The binder covers a patch of its target, a colicin D immunity protein domain-containing protein from the Terrabacteria group, where a helix lies beside a few strands and several loops. Methionine, tryptophan and other nonpolar side chains offer places to pack, with charged residues and backbone hydrogen-bonding groups around them.

The target sequence is MRERMFAITTPEEADAFIDSKPITAIFKAGTCHKTMQGWGNVEKMLRERPEIPVGIIKVVEHRPASNRVAERTGIVHHSPQIILFRNGQPLFELNNWEITLENLEALFQQHLPDVKVEPAQEGGRSNLEPYKRLLDAYLSGAISEQQFAWAYLNMFREDASLRSQEEFELLNSLFGNPDEHHIHPMTILQFEQANPQATPLFERAQHLRARLDTL

The starting design, a 70-residue minibinder, is MTIGERYFSRLFDALIKGDEKKMLDAYKEFVKEIREKFPEDSPEYKYLMDLAEYKRNKFLNYYRRIYLNR

Structure prediction before any mutation:
Amino acid sequence: MRERMFAITTPEEADAFIDSKPITAIFKAGTCHKTMQGWGNVEKMLRERPEIPVGIIKVVEHRPASNRVAERTGIVHHSPQIILFRNGQPLFELNNWEITLENLEALFQQHLPDVKVEPAQEGGRSNLEPYKRLLDAYLSGAISEQQFAWAYLNMFREDASLRSQEEFELLNSLFGNPDEHHIHPMTILQFEQANPQATPLFERAQHLRARLDTL
Amino acid sequence: MTIGERYFSRLFDALIKGDEKKMLDAYKEFVKEIREKFPEDSPEYKYLMDLAEYKRNKFLNYYRRIYLNR
Repeated sequence: MRERMFAITTPEEADAFIDSKPITAIFKAGTCHKTMQGWGNVEKMLRERPEIPVGIIKVVEHRPASNRVAERTGIVHHSPQIILFRNGQPLFELNNWEITLENLEALFQQHLPDVKVEPAQEGGRSNLEPYKRLLDAYLSGAISEQQFAWAYLNMFREDASLRSQEEFELLNSLFGNPDEHHIHPMTILQFEQANPQATPLFERAQHLRARLDTL
Repeated sequence: MTIGERYFSRLFDALIKGDEKKMLDAYKEFVKEIREKFPEDSPEYKYLMDLAEYKRNKFLNYYRRIYLNR
């Protein structure tokens, strides 16, 4: 995959890249968790499609290149954003939390059915069951608040699953007011210290557990 | 760019290049900035140090899943 990834830093590089191959992809990278997750989904899809090079624009560092793509295509800027091109013309885009494997696969089937696909490799998965089991253990009294807080934080920090916006925001909510842009959430205990009038952890865990069943 | 935004950008760069050493280097630079700007006993220091480890570990796990199938 790396040999098909190109840093795009100028308007001229953006135009040259878009016109360089029959099918190209532009990925606009922001500075938030959405970008990391969106890239994971795009990389997984493009890994299976070796004829498609990807140009990566870091939109904060290289604003003119990002602006040029929007000017050329008429597509409203977002970060993260993926845009697929055929012969220099945009085929489709996905923005922000829309950059999912399901949406990418559907749009590839619709717009690029002729592109060769290599056999899929097992990758990331959406798996809420470990969180549900941990919440159930806490809510039933099988583990203490301290045990729950420690295990939940470690589970969340080690979790590399590709998640929907709703899943991420719900799981993150136990850590308080997460900085969805750049900063990981506080630990559960740090949240309690900063927000002494917040709803008690047990009640927040009950709400979260119920919400996880409605995803 | 904020110090957190610079950290994310360096981590993302390391992720797409598949360079674990650059992830560690980005972490070290971020920790150095935190130590220069905030007292060790401050809430900001504790929060940002936890952030430093959290983001580094998240990106390492994504790297391993994406590039190493682990």

The binder meets this surface mainly through its first and third helices. All structures and binding effects here come from computer models, and none has been tested experimentally. Each design mutates the reference, meaning the best binder so far, which at first is the starting design.

Problem: Binder Y47 and L51, in helix 3, both lie against target I183. Y47 also hydrogen-bonds to the backbone of target H184, a residue L51 touches too. What do Y47W and L51F do?

Solution: The modelled interaction gets weaker, so the reference stays. No reliable binding pose emerges. Losing the tyrosine hydroxyl or crowding this loop with larger rings could be responsible.

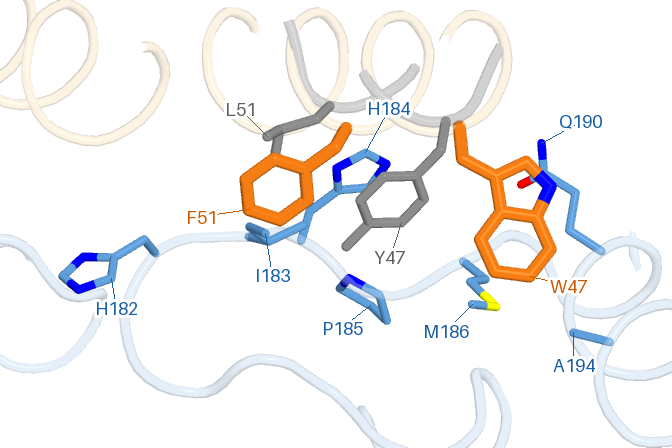
Y47W and L51F overlaid on the reference pose near target I183 and H184, with old side chains gray, new ones orange and target residues blue. Each close-up shows one of several predicted models, with close polar atoms joined by dashes; only those that persist from model to model count as bonds in the text.

Problem: Binder F8 rests on target T31, C32 and T35, while I66 makes a backbone hydrogen bond to target R47. How does the binder take F8Y with I66A?

Solution: The pair is predicted to be deleterious and is dropped. The binder's placement becomes uncertain, leaving no contacts to explain why.

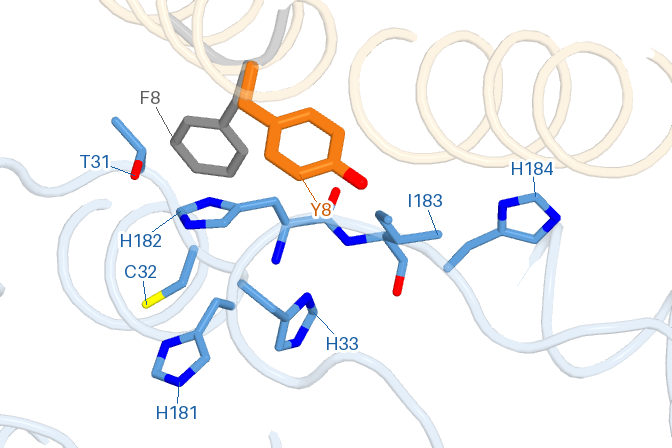
F8Y overlaid on the reference pose near target T31, C32 and H33.

Problem: Binder L15 grazes target M36 and W39. Binder K58 contacts target M36 and hydrogen-bonds to the backbone of target F156 and D159. What follows from L15M and K58Y?

Solution: The predicted effect is neutral, and the reference stands. M15 settles against target M36 and W39, and Y58 against target H33 and M36. New packing may offset the lost hydrogen bonds.

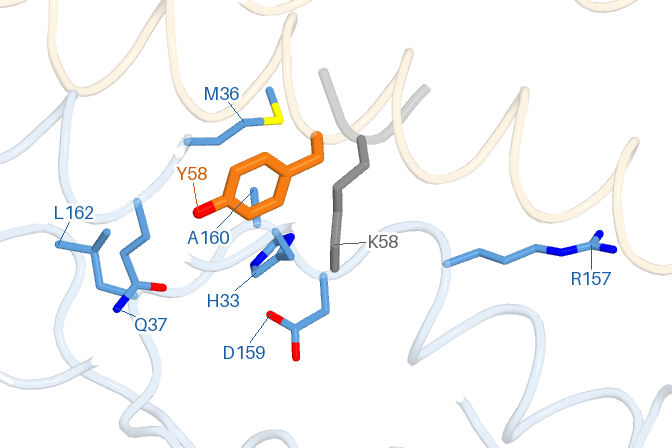
K58Y beside target H33, M36 and D159.

Problem: Binder L51 leans on target I183 and H184, and N57 only brushes target E158. What happens with L51T and N57K?

Solution: The modelled interaction is about as strong as before, and neither mutation is kept. The binder shifts, and neither new residue holds a lasting contact, suggesting that the leucine's packing is dispensable here.

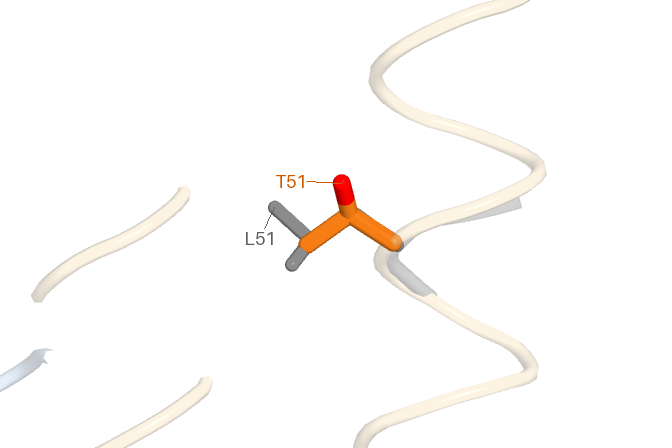
L51T, with the old binder overlaid on the new pose.

Problem: Binder D50 makes only glancing contact with target R157 and H184, and I66 has its backbone bond to target R47. Do D50R and I66N matter?

Solution: They are predicted to be neutral, so the reference remains. R50 has no consistent partner, and N66 skims target E43, K44 and R47. Both positions seem to contribute little in this pose.

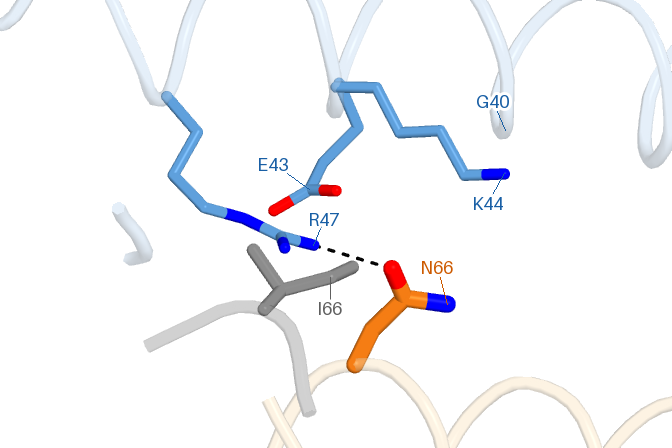
I66N near target E43, K44 and R47.

Problem: Binder Y54 sits against target R157, H184 and P185, while I66 bonds through its backbone to target R47. What about Y54H with I66V?

Solution: Predicted binding hardly moves, and the pair is left behind. H54 hydrogen-bonds to target N154 and contacts target R157 and E158, while V66 just reaches target K44. The smaller ring apparently trades one set of contacts for another.

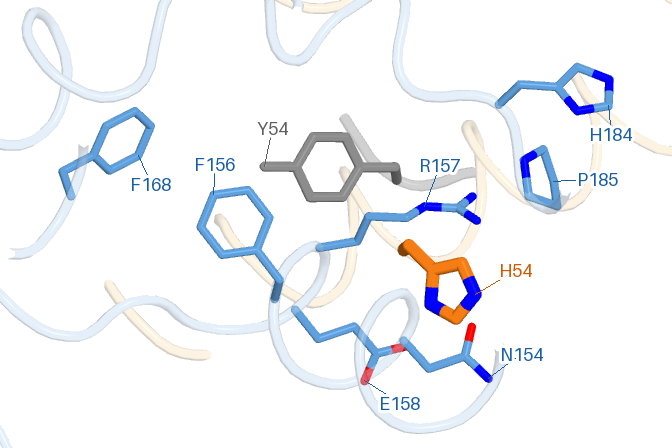
Y54H among target N154, R157 and E158.

Problem: Binder D13 forms a salt bridge with target K58. The binder's own K58 touches target M36 and bonds to the backbone of target F156 and D159. What comes of D13S and K58I?

Solution: The modelled interaction gets much stronger, and this design becomes the reference. S13 keeps target K58 engaged through a hydrogen bond. I58 nestles against target H33, E158, D159 and A160, and binder N57 gains a hydrogen bond to target E158. A compact nonpolar side chain may fit this loop better than lysine or tyrosine, although the two mutations share the credit.

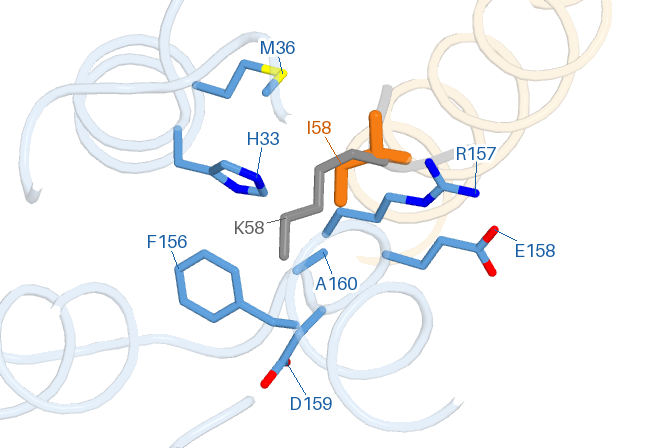
K58I amid target H33, E158, D159 and A160.

Problem: Binder S9 hydrogen-bonds to target K58 and E61. Binder R65 bonds to the backbone of target A160 and touches target L162. How do S9A and R65E fare?

Solution: The pair is predicted to be strongly deleterious and is discarded. A9 scarcely reaches target E61, and E65 grazes target G123 and A160. Neither new side chain can donate a hydrogen bond, a plausible cause of the loss.

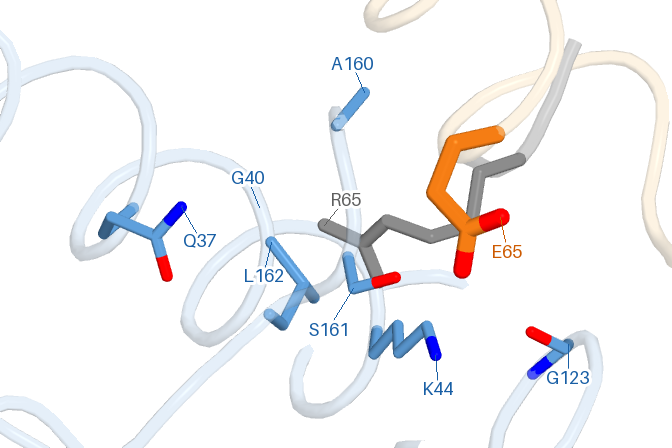
R65E near target G123, A160 and L162.

Problem: In the reference, binder D50 now forms a salt bridge with target R157. Binder Y62 hydrogen-bonds to target H33 and covers target M36, Q37 and A160. What do D50T and Y62E bring?

Solution: The modelled interaction weakens, so the reference holds. In a shifted pose, T50 touches target L153 and R157, and E62 touches target M36 and L162. The lost salt bridge may count, as may putting a charge where a broad ring lay.

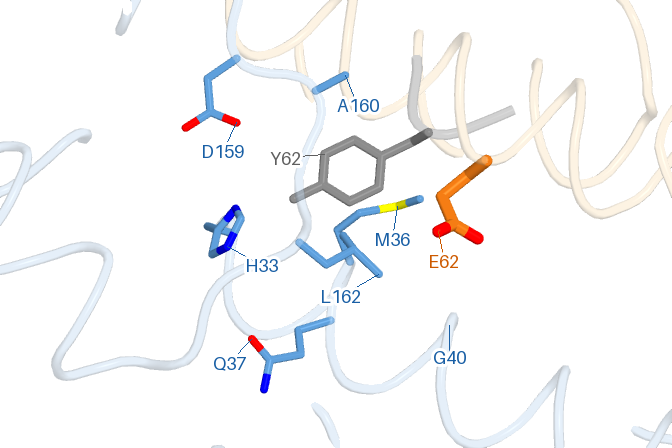
Y62E beside target H33, M36 and L162.

Problem: Binder F59 contacts target M36, and N61 hydrogen-bonds to the backbone of target E158. What is the effect of F59M with N61S?

Solution: It is predicted to be deleterious, and both are set aside. The binder moves, with M59 still on target M36 but S61 lacking a stable partner. Serine may be too short to reach the loop, whose A160 also loses its bond from binder R65.

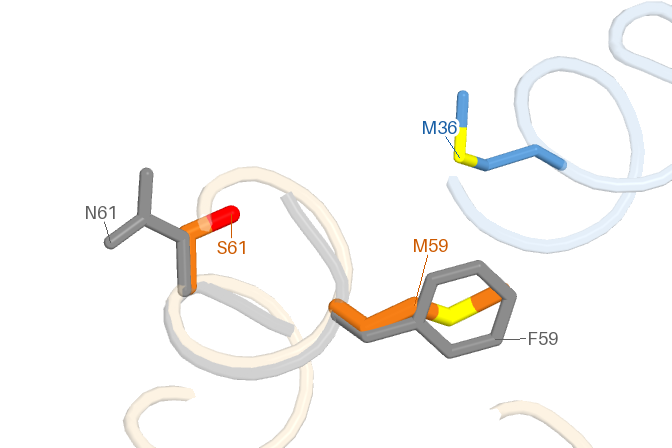
F59M and N61S near target M36, with the old binder overlaid on the new pose.

Problem: Binder Y54 lies along target R157, while Y62 engages target H33, M36, Q37 and A160. How does the interface respond to Y54E and Y62M?

Solution: The modelled interaction gets much weaker, and the reference is retained. No dependable pose is found. Removing both rings probably costs too much packing, though their separate roles cannot be resolved.

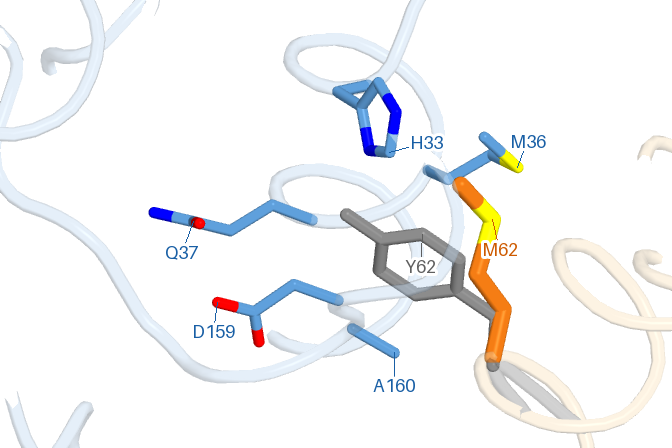
Y62M overlaid on the reference pose near target H33, M36 and Q37.

Problem: Binder F8 has no persistent target contact in this reference. Binder Y67 hydrogen-bonds to target W39 and touches target E43. What do F8K and Y67H change?

Solution: The pair is predicted to be neutral and is not adopted. The pose shifts and neither new residue keeps hold of the target, so the contacts of Y67 appear nonessential.

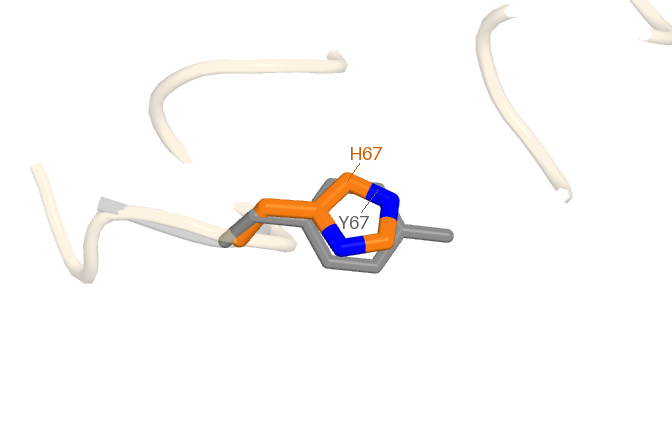
Y67H, with the old binder overlaid on the new pose.

Problem: Binder I16 rests against target M5, W39 and I56, whereas binder P43 has no regular contact. Where do I16F and P43E lead?

Solution: They are predicted to be strongly beneficial, making this the new reference. F16 contacts target F27 and A29 as well as W39 and I56, and binder F12 now packs against target T31 and M36. The ring likely fills this hydrophobic pocket more fully. Binder E43 stays off the target, but could help indirectly through its own helix.

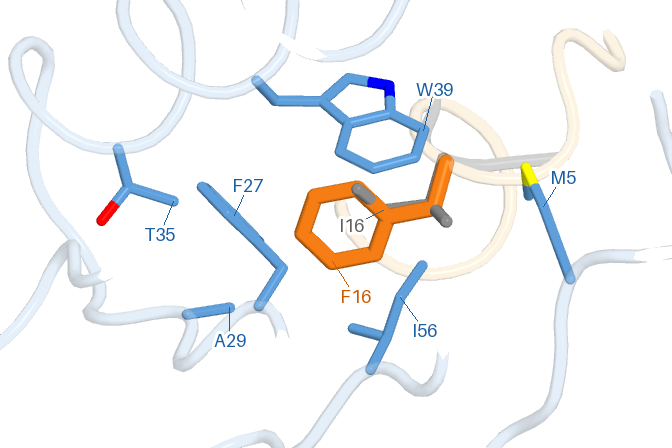
I16F among target F27, A29, W39 and I56.

Problem: Binder G18, in a loop, lightly touches target R2. Binder I66 now lies on target G40 and E43, with its backbone bond to target R47. What results from G18I and I66K?

Solution: Predicted binding falls sharply, and the design is passed over. With no trustworthy pose, the cause is unclear. Glycine allows backbone angles that isoleucine resists, so the loop may be strained.

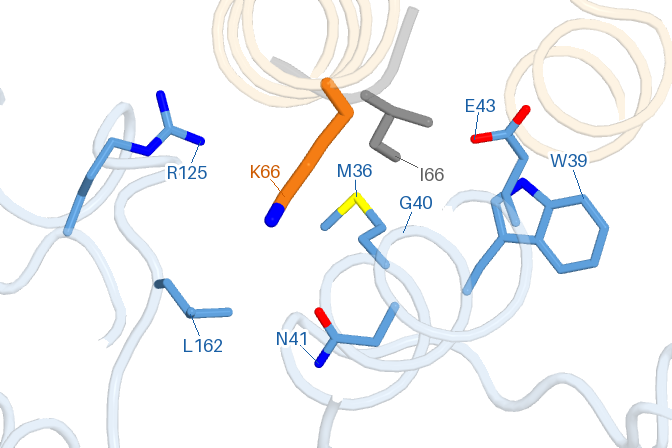
I66K overlaid on the reference pose near target W39, G40 and E43.

Problem: Binder D19 brushes target R2, and R65 touches target A160 and bonds to its backbone. What happens with D19E and R65K, which preserve both charges?

Solution: The modelled interaction gets weaker, leaving the reference in place. E19 still only brushes target R2. K65 contacts target A160 and L162 without the hydrogen bond, suggesting that arginine's reach and geometry matter beyond its charge.

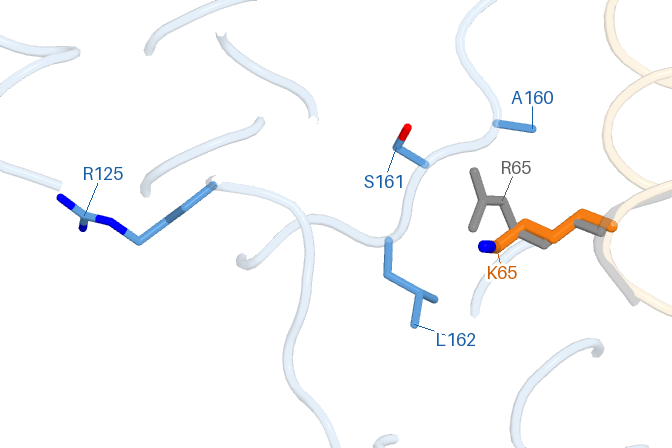
R65K beside target A160 and L162.

Problem: Binder G18 just meets target R2, while N57 packs against and hydrogen-bonds to target E158. How do G18E and N57K turn out?

Solution: The pair is predicted to be highly deleterious and goes no further. K57 forms a salt bridge with target E158, while E18 touches target R2 but approaches the like-charged target E43. Since N57K appeared earlier in a neutral design, suspicion falls on repulsion or loop strain at position 18.

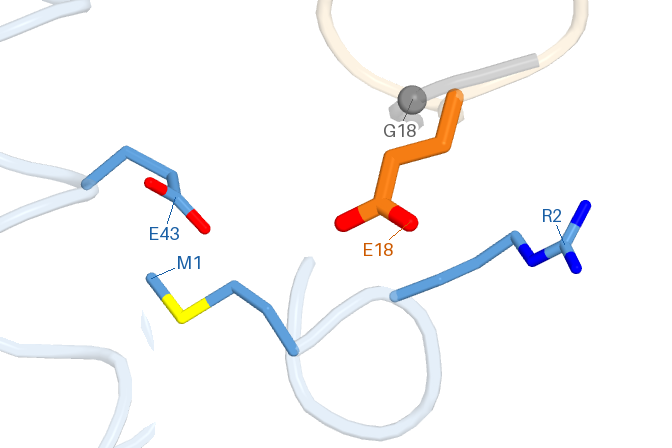
G18E near target R2 and E43.

Problem: Binder Y47 hydrogen-bonds to target H184 and to the backbone of target I183 and H184. Binder N69 has no lasting contact. What do Y47F and N69F do?

Solution: The modelled interaction becomes far weaker, so neither is kept. Both phenylalanines lack steady target contacts. The missing tyrosine hydroxyl is the likeliest cause, consistent with the earlier design carrying Y47W.

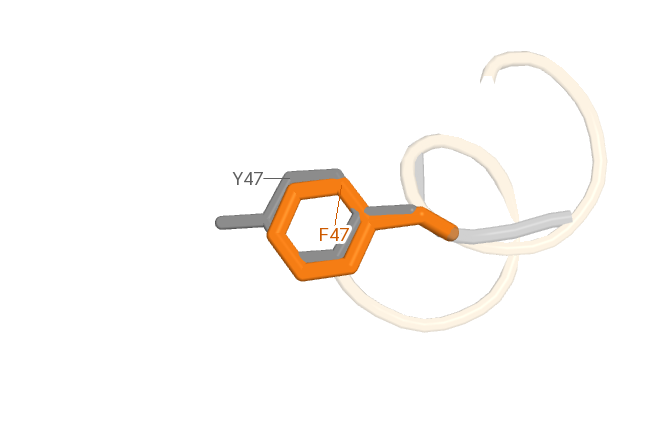
Y47F, with the old binder overlaid on the new pose.

Problem: Binder F16 sits among target F27, A29, W39 and I56, and R65 bonds to the backbone of target A160. What about F16V with R65E?

Solution: A large loss of binding is predicted, and the reference is unchanged. V16 touches target M5, W39 and I56 but misses F27 and A29, while E65 only skims target K44 and A160. An underfilled pocket and a lost hydrogen bond may both contribute.

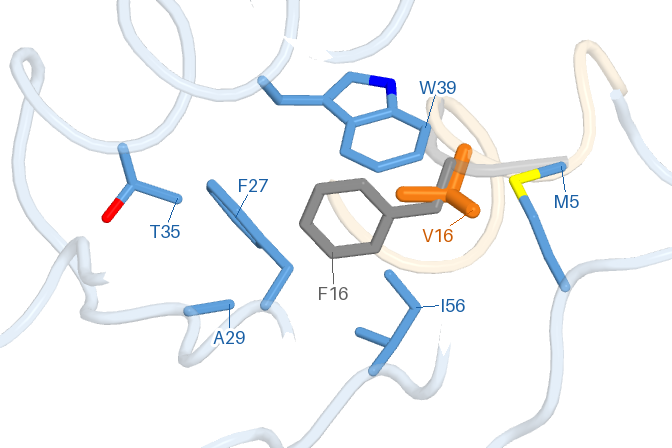
F16V among target M5, F27, W39 and I56.

The best design overall carries D13S, I16F, P43E and K58I. It has a confidently modelled interface and is predicted to bind much more strongly than the start.

Its sequence is MTIGERYFSRLFSALFKGDEKKMLDAYKEFVKEIREKFPEDSEEYKYLMDLAEYKRNIFLNYYRRIYLNR

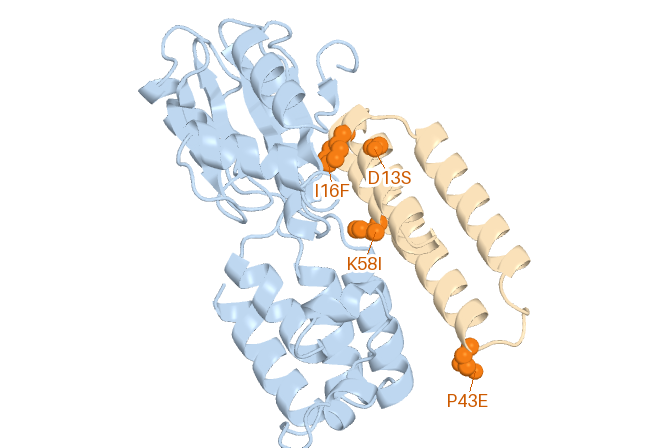
The final complex, with the target pale blue, the binder pale orange and side chains that differ from the start as orange spheres.

For this target, the predictions favor well-fitted nonpolar side chains surrounded by hydrogen bonds, though paired mutations make each individual assignment an inference. Binder position 16 suits an aromatic ring in the pocket of target F27, A29, W39 and I56, with binder F12 packing nearby. Position 58 suits isoleucine between target H33 and the loop from E158 to A160, and position 62 suits tyrosine over target M36 and Q37.

Around these, the models favor serines at binder positions 9 and 13 facing target K58, and tyrosine at 47 to bond with target I183 and H184. They also favor asparagine at 61 and arginine at 65 to hold the backbone of target E158 and A160. They argue against removing those hydrogen-bond donors, stripping the ring from position 62, or replacing binder G18 with a bulky or acidic residue.